The target is a DUF2505 domain-containing protein from Arsenicicoccus.

Target sequence: MVSWPRRGRPRPTPTLTRPDVERLGLARQDRVLAVLEAPSSDLRLVITQHQLVLLPDVGTPVARPWHLVDRGAWSREDDALTVTWVDGSAAWRFALPEPDATALAALRERVQASVITHHDVKVHGGRGSVRVVVRNDLATREVLVQTLYGQGVVAGDPAVERAVASATAELRDAVGLPPQD

Starting binder sequence: MRELPEEFWEALHKAIGDNSPPWVEEDGTDYDFTAEGFRPLMEEYGLTEEELKEYIREYYRRKKQ

Co-folded model of the target and the binder:
């Protein structure tokens, strides 16, 4: 039996030297899955099991765990990635010209990997929405509950916060978390 | 693509925010246009799915500025 010459499943080609890997400072259980080049930003995006890392040519890497990613948005027109964050940090945006298809697929999969479930709650008489999301911290396996207020939603409005609290309690119960308060 | 009022762009921004999956393509291919978030917008402004995708592409182009 002749094994397939791996044409249908190209392996990601690591573009990291040993010093690059040492600069990443990965936890023992973490692994590099793929690398995407962002040459106009003088960095590489390193996709690991636990986190998304900006590895600049010079300087300190910046790493964020997958459960902080709200959304990855891909532009085929521009070969560009936008990452938005659940914590309100400024979005990341990079041109990734001629991206390796396997590496882009790994990124897409990792962006989705932390999400367990969600529940959308209508507020302001249906004019607004809040999303309660249950995610995993992929490094610790901790289950986290996050609240994402939609555009135009008044955070802190008592009716909004009551609806959020009810949805949160339902989701915590559904995934086996203890009640809060 | 016909010009639409600022109210449309505000509503599109909301619909995108409310209905985006964790990974999206900016050409609109990952959205369910029968869903509550997009359907009323299409009906109000008389847009087909293909027309709405053009506006979604333009929405993302504007965010790059």
């Amino acid at each position: 039996m002749v094994s397939w010459p791996r044409r249908g499943r190209p392996r990601p080609t690591p573009t990291l030297t040993r010093p690059d890997v040492e600069r990443l400072g990965l936890a023992r259980q973490d692994r590099v899955l793929a690398v995407l080049e962002a040459p106009s930003s003088d960095l590489r995006l390193v996709i690991t099991q636990h986190q998304l890392v900006l590895l600049p040519d010079v300087g300190t890497p910046v790493a964020r765990p997958w459960h902080l990613v709200d959304r990855g948005a891909w532009s085929r027109e521009d070969d560009a990635l936008t990452v938005t964050w659940v914590d309100g940090s400024a979005a990341w945006r990079f041109a990734l010209p001629e991206p390796d298809a396997t590496a882009l697929a790994a990124l897409r999969e990792r962006v989705q990997a932390s999400v367990i479930t969600h529940h959308d709650v209508k507020v302001h008489g249906g004019r607004g929405s809040v999303r309660v999301v249950v995610r995993n911290d992929l490094a610790t396996r901790e289950v986290l509950v996050q609240t994402l207020y939609g555009q135009g939603v008044v955070a802190g409005d008592p009716a909004v916060e009551r609806a959020v609290a009810s949805a949160t309690a339902e989701l915590r119960d559904a995934v086996g978390l203890p009640p809060q308060d | 693509m016909r010009e639409l009022p600022e109210e449309f762009w505000e509503a599109l921004h909301k619909a995108i925010g409310d209905n985006s999956p964790p990974w999206v393509e900016e050409d609109g291919t990952d959205y369910d246009f029968t869903a509550e978030g997009f359907r009323p917008l299409m009906e109000e402004y008389g847009l087909t799915e293909e027309e709405l995708k053009e506006y979604i592409r333009e929405y993302y182009r504007r965010k790059k500025q």

All structures and binding outcomes here are computed predictions, untested by experiment.

The first variant of the starting design is E26M. The binder's loop residue Glu26 lies against target Ala73, Trp74 and Ser75, with a backbone hydrogen bond to Trp74 and a salt bridge to Arg93. Predicted binding is far weaker. The variant has no reliable placement, perhaps because methionine gives up the charge pairing.

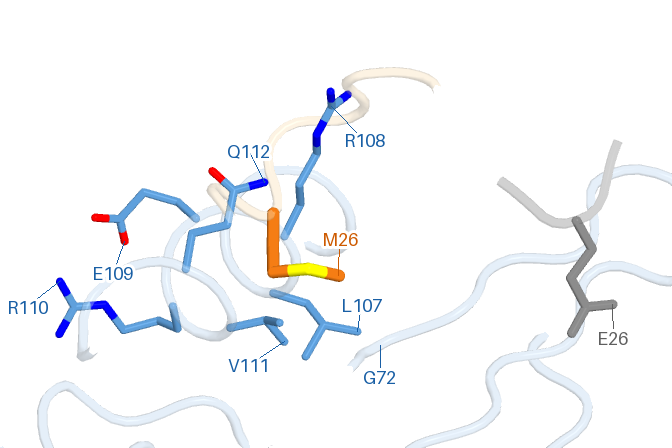
E26M is shown near target Gly72, Arg108 and Gln112, with the old side chain gray, the new one orange and target residues blue. In every panel, a dashed line is a polar contact in that particular model; some don't hold up in repeat predictions, and the text doesn't count them.

W23L changes the binder's first strand, where Trp23 nestles among target Gly72, Trp74, Leu81, Leu104, Leu107, Arg108, Val111 and Gln112. It scores far below the start, and its pose is uncertain. Leucine is hydrophobic but probably too small to fill this pocket.

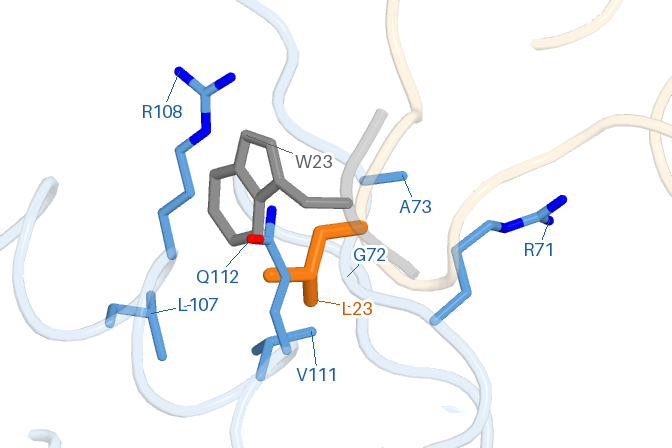
W23L is overlaid on the starting pose beside target Leu107, Arg108 and Val111.

P21V replaces a binder loop proline that only grazes target Arg71. The result is much weaker predicted binding, with no dependable pose. A branched side chain may crowd the loop leading into the strand.

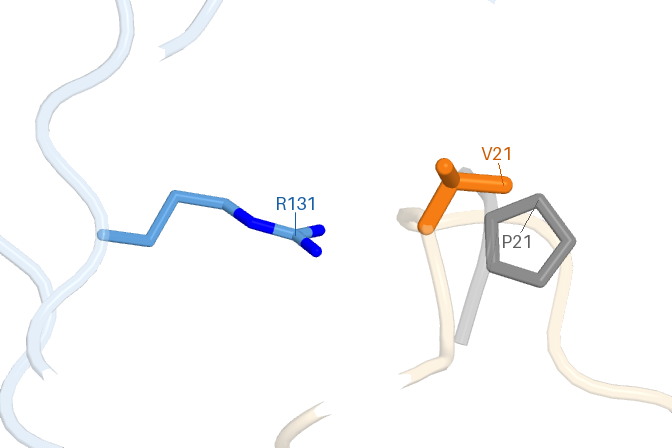
P21V is overlaid on the starting pose near target Arg131.

In E25V, the residue replaced is a binder strand glutamate that rests on target Trp74 and pairs with Arg76. The variant scores below the start. Its contacts are unresolved, but loss of the salt bridge is a plausible cause.

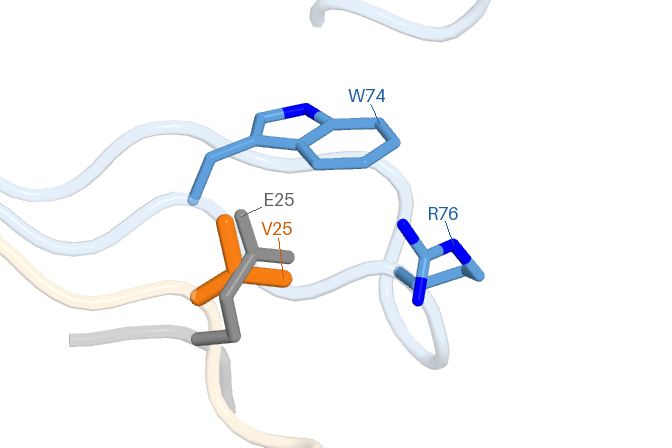
E25V is shown with target Trp74 and Arg76.

D18L falls in the binder's first helix, where the Asp18 backbone hydrogen-bonds to target Arg131. Predicted binding weakens, and the placement becomes uncertain. Leucine has the same backbone atoms, so that contact alone does not explain the result.

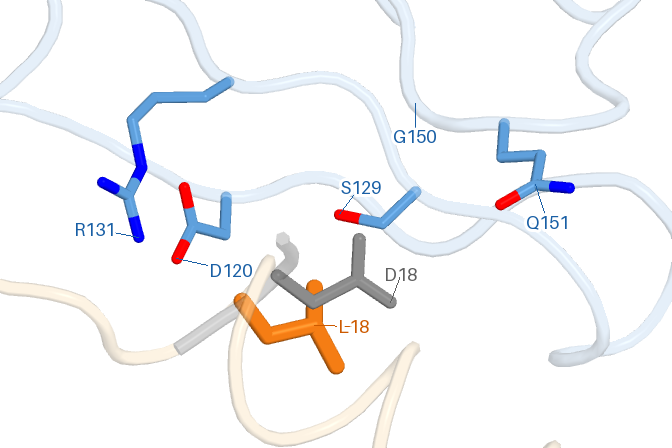
D18L appears with target Asp120, Ser129 and Arg131.

R61M alters the binder's third helix at an arginine that forms a salt bridge with target Glu77. This variant scores below the start and lacks a trustworthy pose. Methionine keeps much of the length, which suggests that the positive charge is what matters.

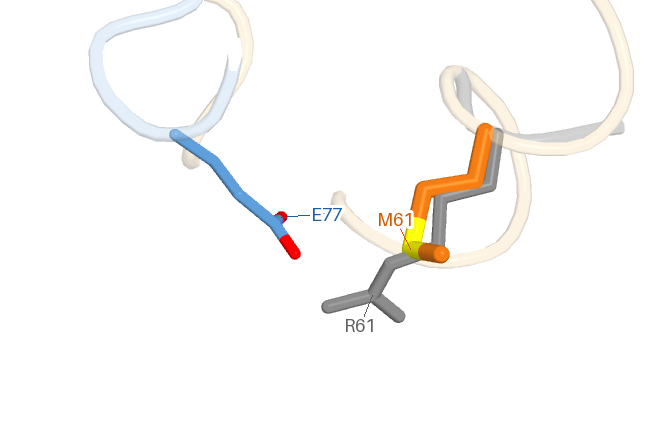
R61M is overlaid on the starting pose beside target Glu77.

D27E lengthens a binder loop residue that makes only glancing contact with target Arg76. Predicted binding is far weaker, and no clear pose emerges. Since the charge is unchanged, the loop may depend on aspartate's shorter reach.

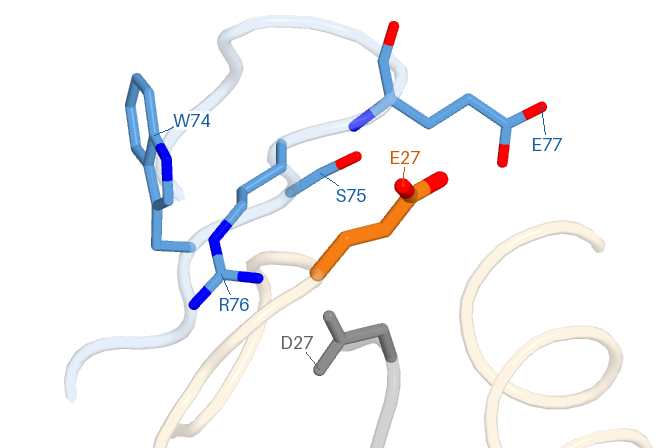
D27E is overlaid on the starting pose along target Trp74 to Glu77.

P21G removes the ring of binder Pro21, which just brushes target Arg71. It scores far above the start and becomes the best design so far. Gly21 scarcely touches target Arg71 and Arg131, and binder Asp18 loses its hydrogen bond to Arg131, so the contacts do not explain the gain. Glycine may allow a loop shape that proline and valine resist.

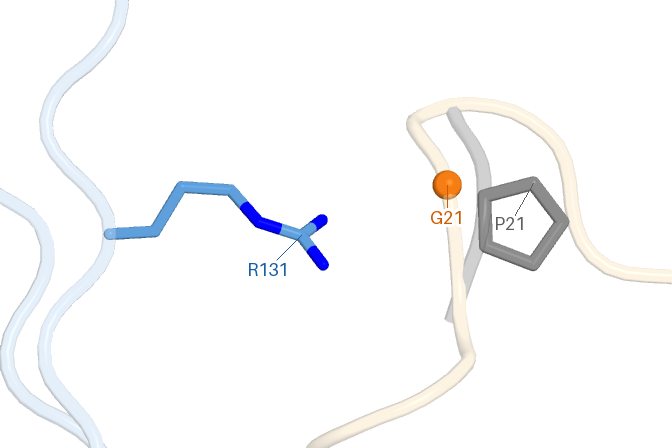
P21G is shown with target Arg131.

With P21G carried forward, V24F enlarges a binder strand residue that sits against target Arg71 and Ala73 and pairs its backbone with Gly72 and Trp74. Predicted binding is much weaker. The pose is unreliable, possibly because the bulky ring keeps the two strands apart.

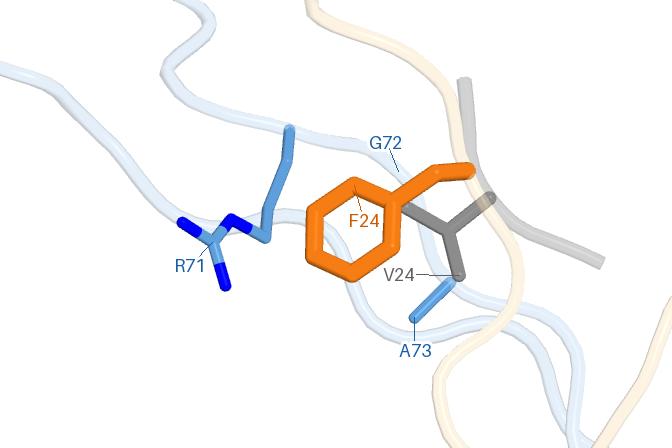
V24F appears with target Arg71, Gly72 and Ala73.

W23L is now tried alongside Gly21, with binder Trp23 still in the pocket lined by target Trp74, Leu81, Leu104, Leu107 and Val111. It scores far below the best design so far and cannot be placed with confidence. The altered loop apparently does not make up for an underfilled pocket.

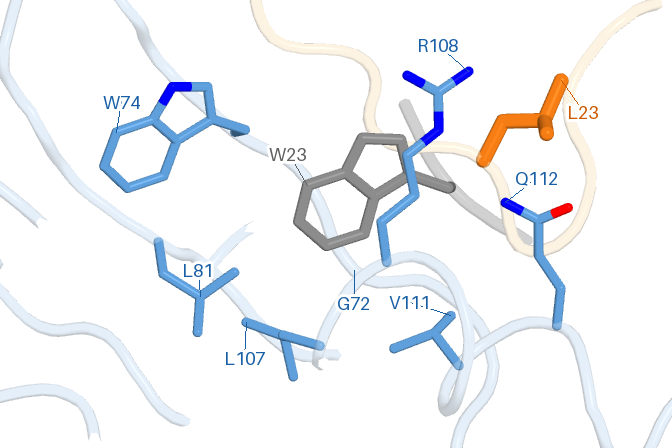
W23L is overlaid on the P21G pose among target Trp74, Leu81 and Leu107.

P22V changes binder loop residue Pro22, which touches target Gln112 and Val115 and shares a backbone hydrogen bond with Gly72. Predicted binding is far weaker than with P21G alone. No firm pose results; the proline ring may be needed to orient the start of the strand.

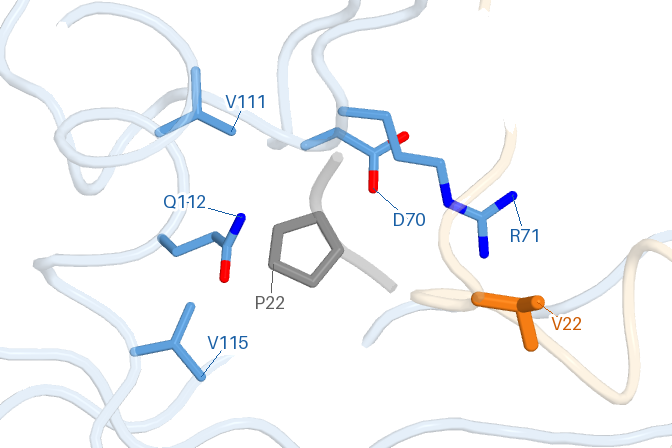
P22V is overlaid on the P21G pose near target Val111, Gln112 and Val115.

P22E puts an acid in place of the same proline, next to target Gly72, Gln112 and Val115. The variant scores far below the best design so far, with its contacts unresolved. As both a nonpolar and a charged replacement fare poorly, proline's shape seems more important than polarity.

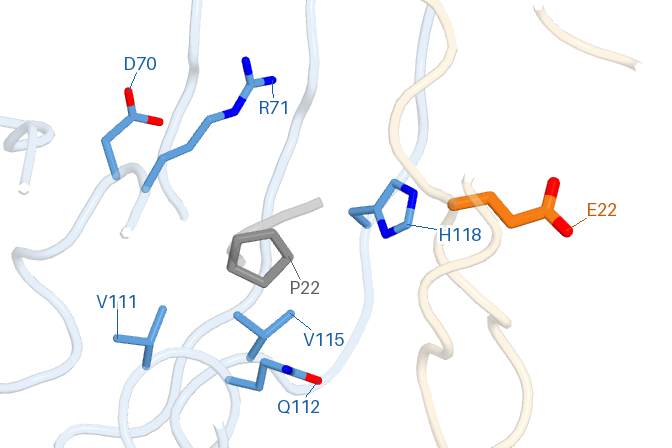
P22E is overlaid on the P21G pose near target Asp70, Gln112 and Val115.

W23E swaps the binder tryptophan that packs among the target's Trp74 and pocket leucines for glutamate. Much weaker predicted binding follows, without a credible pose. Like leucine, glutamate lacks the broad ring, and burying its charge would probably add a further cost.

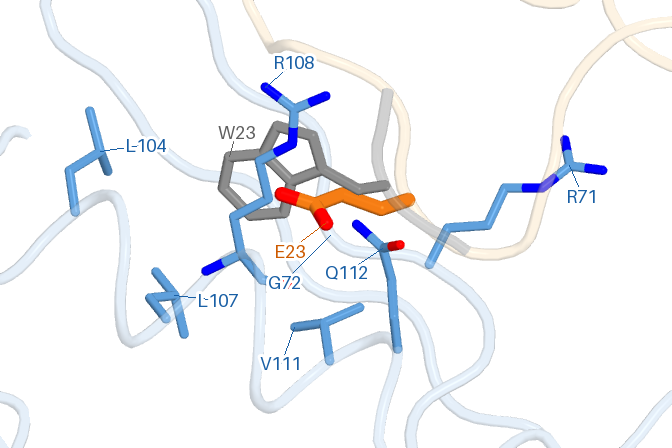
W23E is overlaid on the P21G pose among target Leu104, Leu107 and Val111.

D27Y places an aromatic ring at binder Asp27, which lightly touches target Arg76. It scores far below the best design so far, and its placement is doubtful. Together with D27E, this suggests that the loop prefers a short acidic side chain.

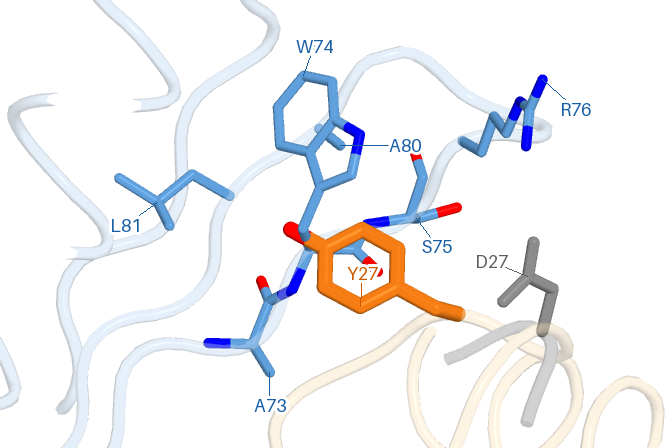
D27Y is overlaid on the P21G pose near target Trp74, Ser75 and Arg76.

V24E introduces a charge where binder Val24 lies against target Arg71 and Ala73 and bonds to the backbone of Gly72 and Trp74. Predicted binding is far weaker. Yet Glu24 keeps those contacts and adds a salt bridge to Arg71. Elsewhere, binder Ser20 gains a hydrogen bond to target Arg71, binder Pro22 meets target Val111, and binder Lys64 approaches the like charge of target Arg93. These mostly favorable contacts do not explain the drop; valine's compact, strand-favoring shape may suit this spot better than glutamate or phenylalanine.

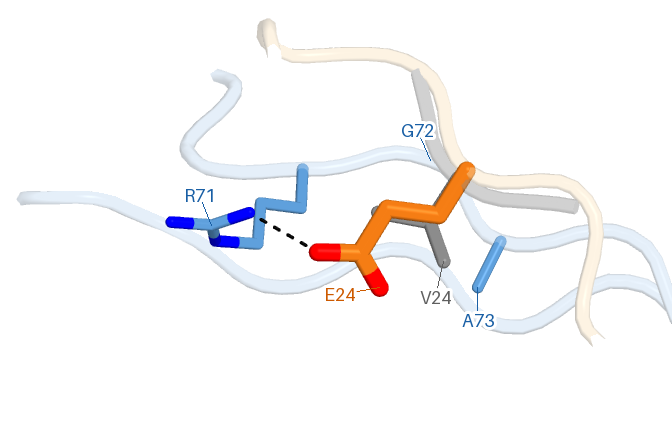
V24E is shown with target Arg71, Gly72 and Ala73.

G17E adds a side chain in the binder's first helix, where Gly17 hardly reaches target Arg131. Predicted binding is stronger, making G17E/P21G the best design so far. Glu17 only skims target Arg71 and Arg131, while binder Asp18 gains a salt bridge to target Lys122. An acid probably complements this basic patch, and glutamate may also steady the helix better than glycine.

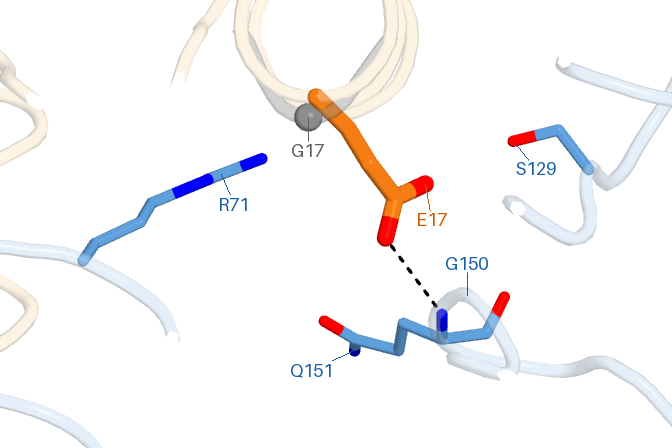
G17E appears with target Arg71, Ser129 and Gln151.

T29M, made on G17E/P21G, replaces a binder loop threonine in marginal contact with target Arg76. The variant scores far below its parent and has no settled pose. So slight a contact explains little, though threonine may help shape the loop.

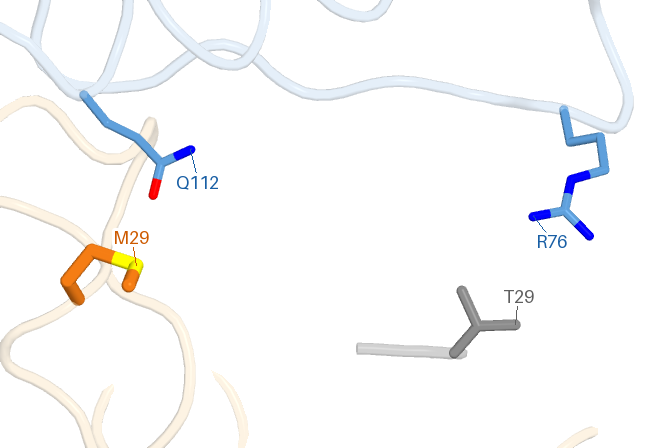
T29M is overlaid on the G17E/P21G pose near target Arg76 and Gln112.

E17K reverses the charge of binder Glu17, at the fringe of target Arg71 and Arg131. Predicted binding is far weaker than for the best design so far. Lys17 retains only a faint contact with Arg131. Lysine also suits helices, so repulsion from the target's arginines is the likelier cause.

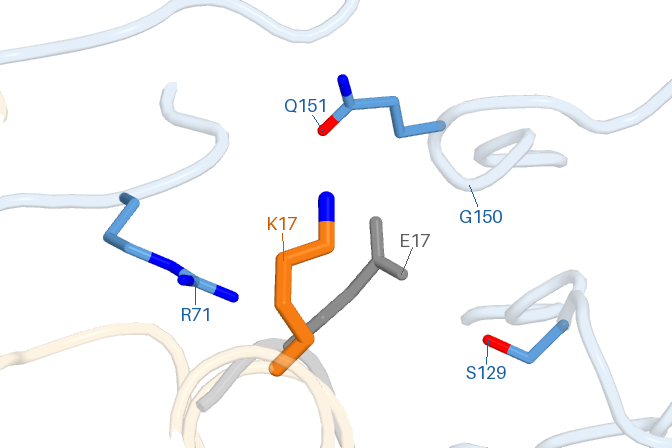
E17K is shown with target Arg71, Ser129 and Gln151.

The best design overall is G17E/P21G, which scores far above the start and has a confidently predicted interface.

Final sequence: MRELPEEFWEALHKAIEDNSGPWVEEDGTDYDFTAEGFRPLMEEYGLTEEELKEYIREYYRRKKQ

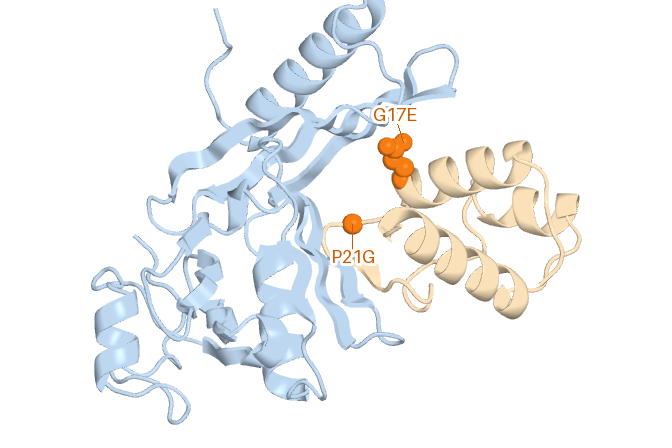
The final complex shows the target in pale blue and the binder in pale orange, with G17E/P21G as orange spheres.

The predictions favor a binder that pairs its backbone with target Gly72 and Trp74 through Pro22, Val24 and Glu26, and fills the neighboring hydrophobic pocket with the large ring of Trp23. Around that core, they prefer flexible glycine at binder position 21, rigid proline at 22, compact valine at 24, glutamates at 25 and 26, and threonine at 29.

They also favor complementary charges at the rim. Binder Glu17 sits near target Arg71 and Arg131, and binder Asp18, Asp27 and Asp30 pair with target Lys122, Arg76 and Arg108, respectively. Binder Arg61 and Lys64 meet target Glu77 and Asp78, although no variant tests Lys64 or Asp30. The binder changes to avoid are a smaller side chain at 23, a bulky or acidic one at 24, valine at 21, loss of Pro22, longer residues at 27 or 29, a positive charge at 17, and nonpolar replacements for the charges at 18, 25, 26 and 61.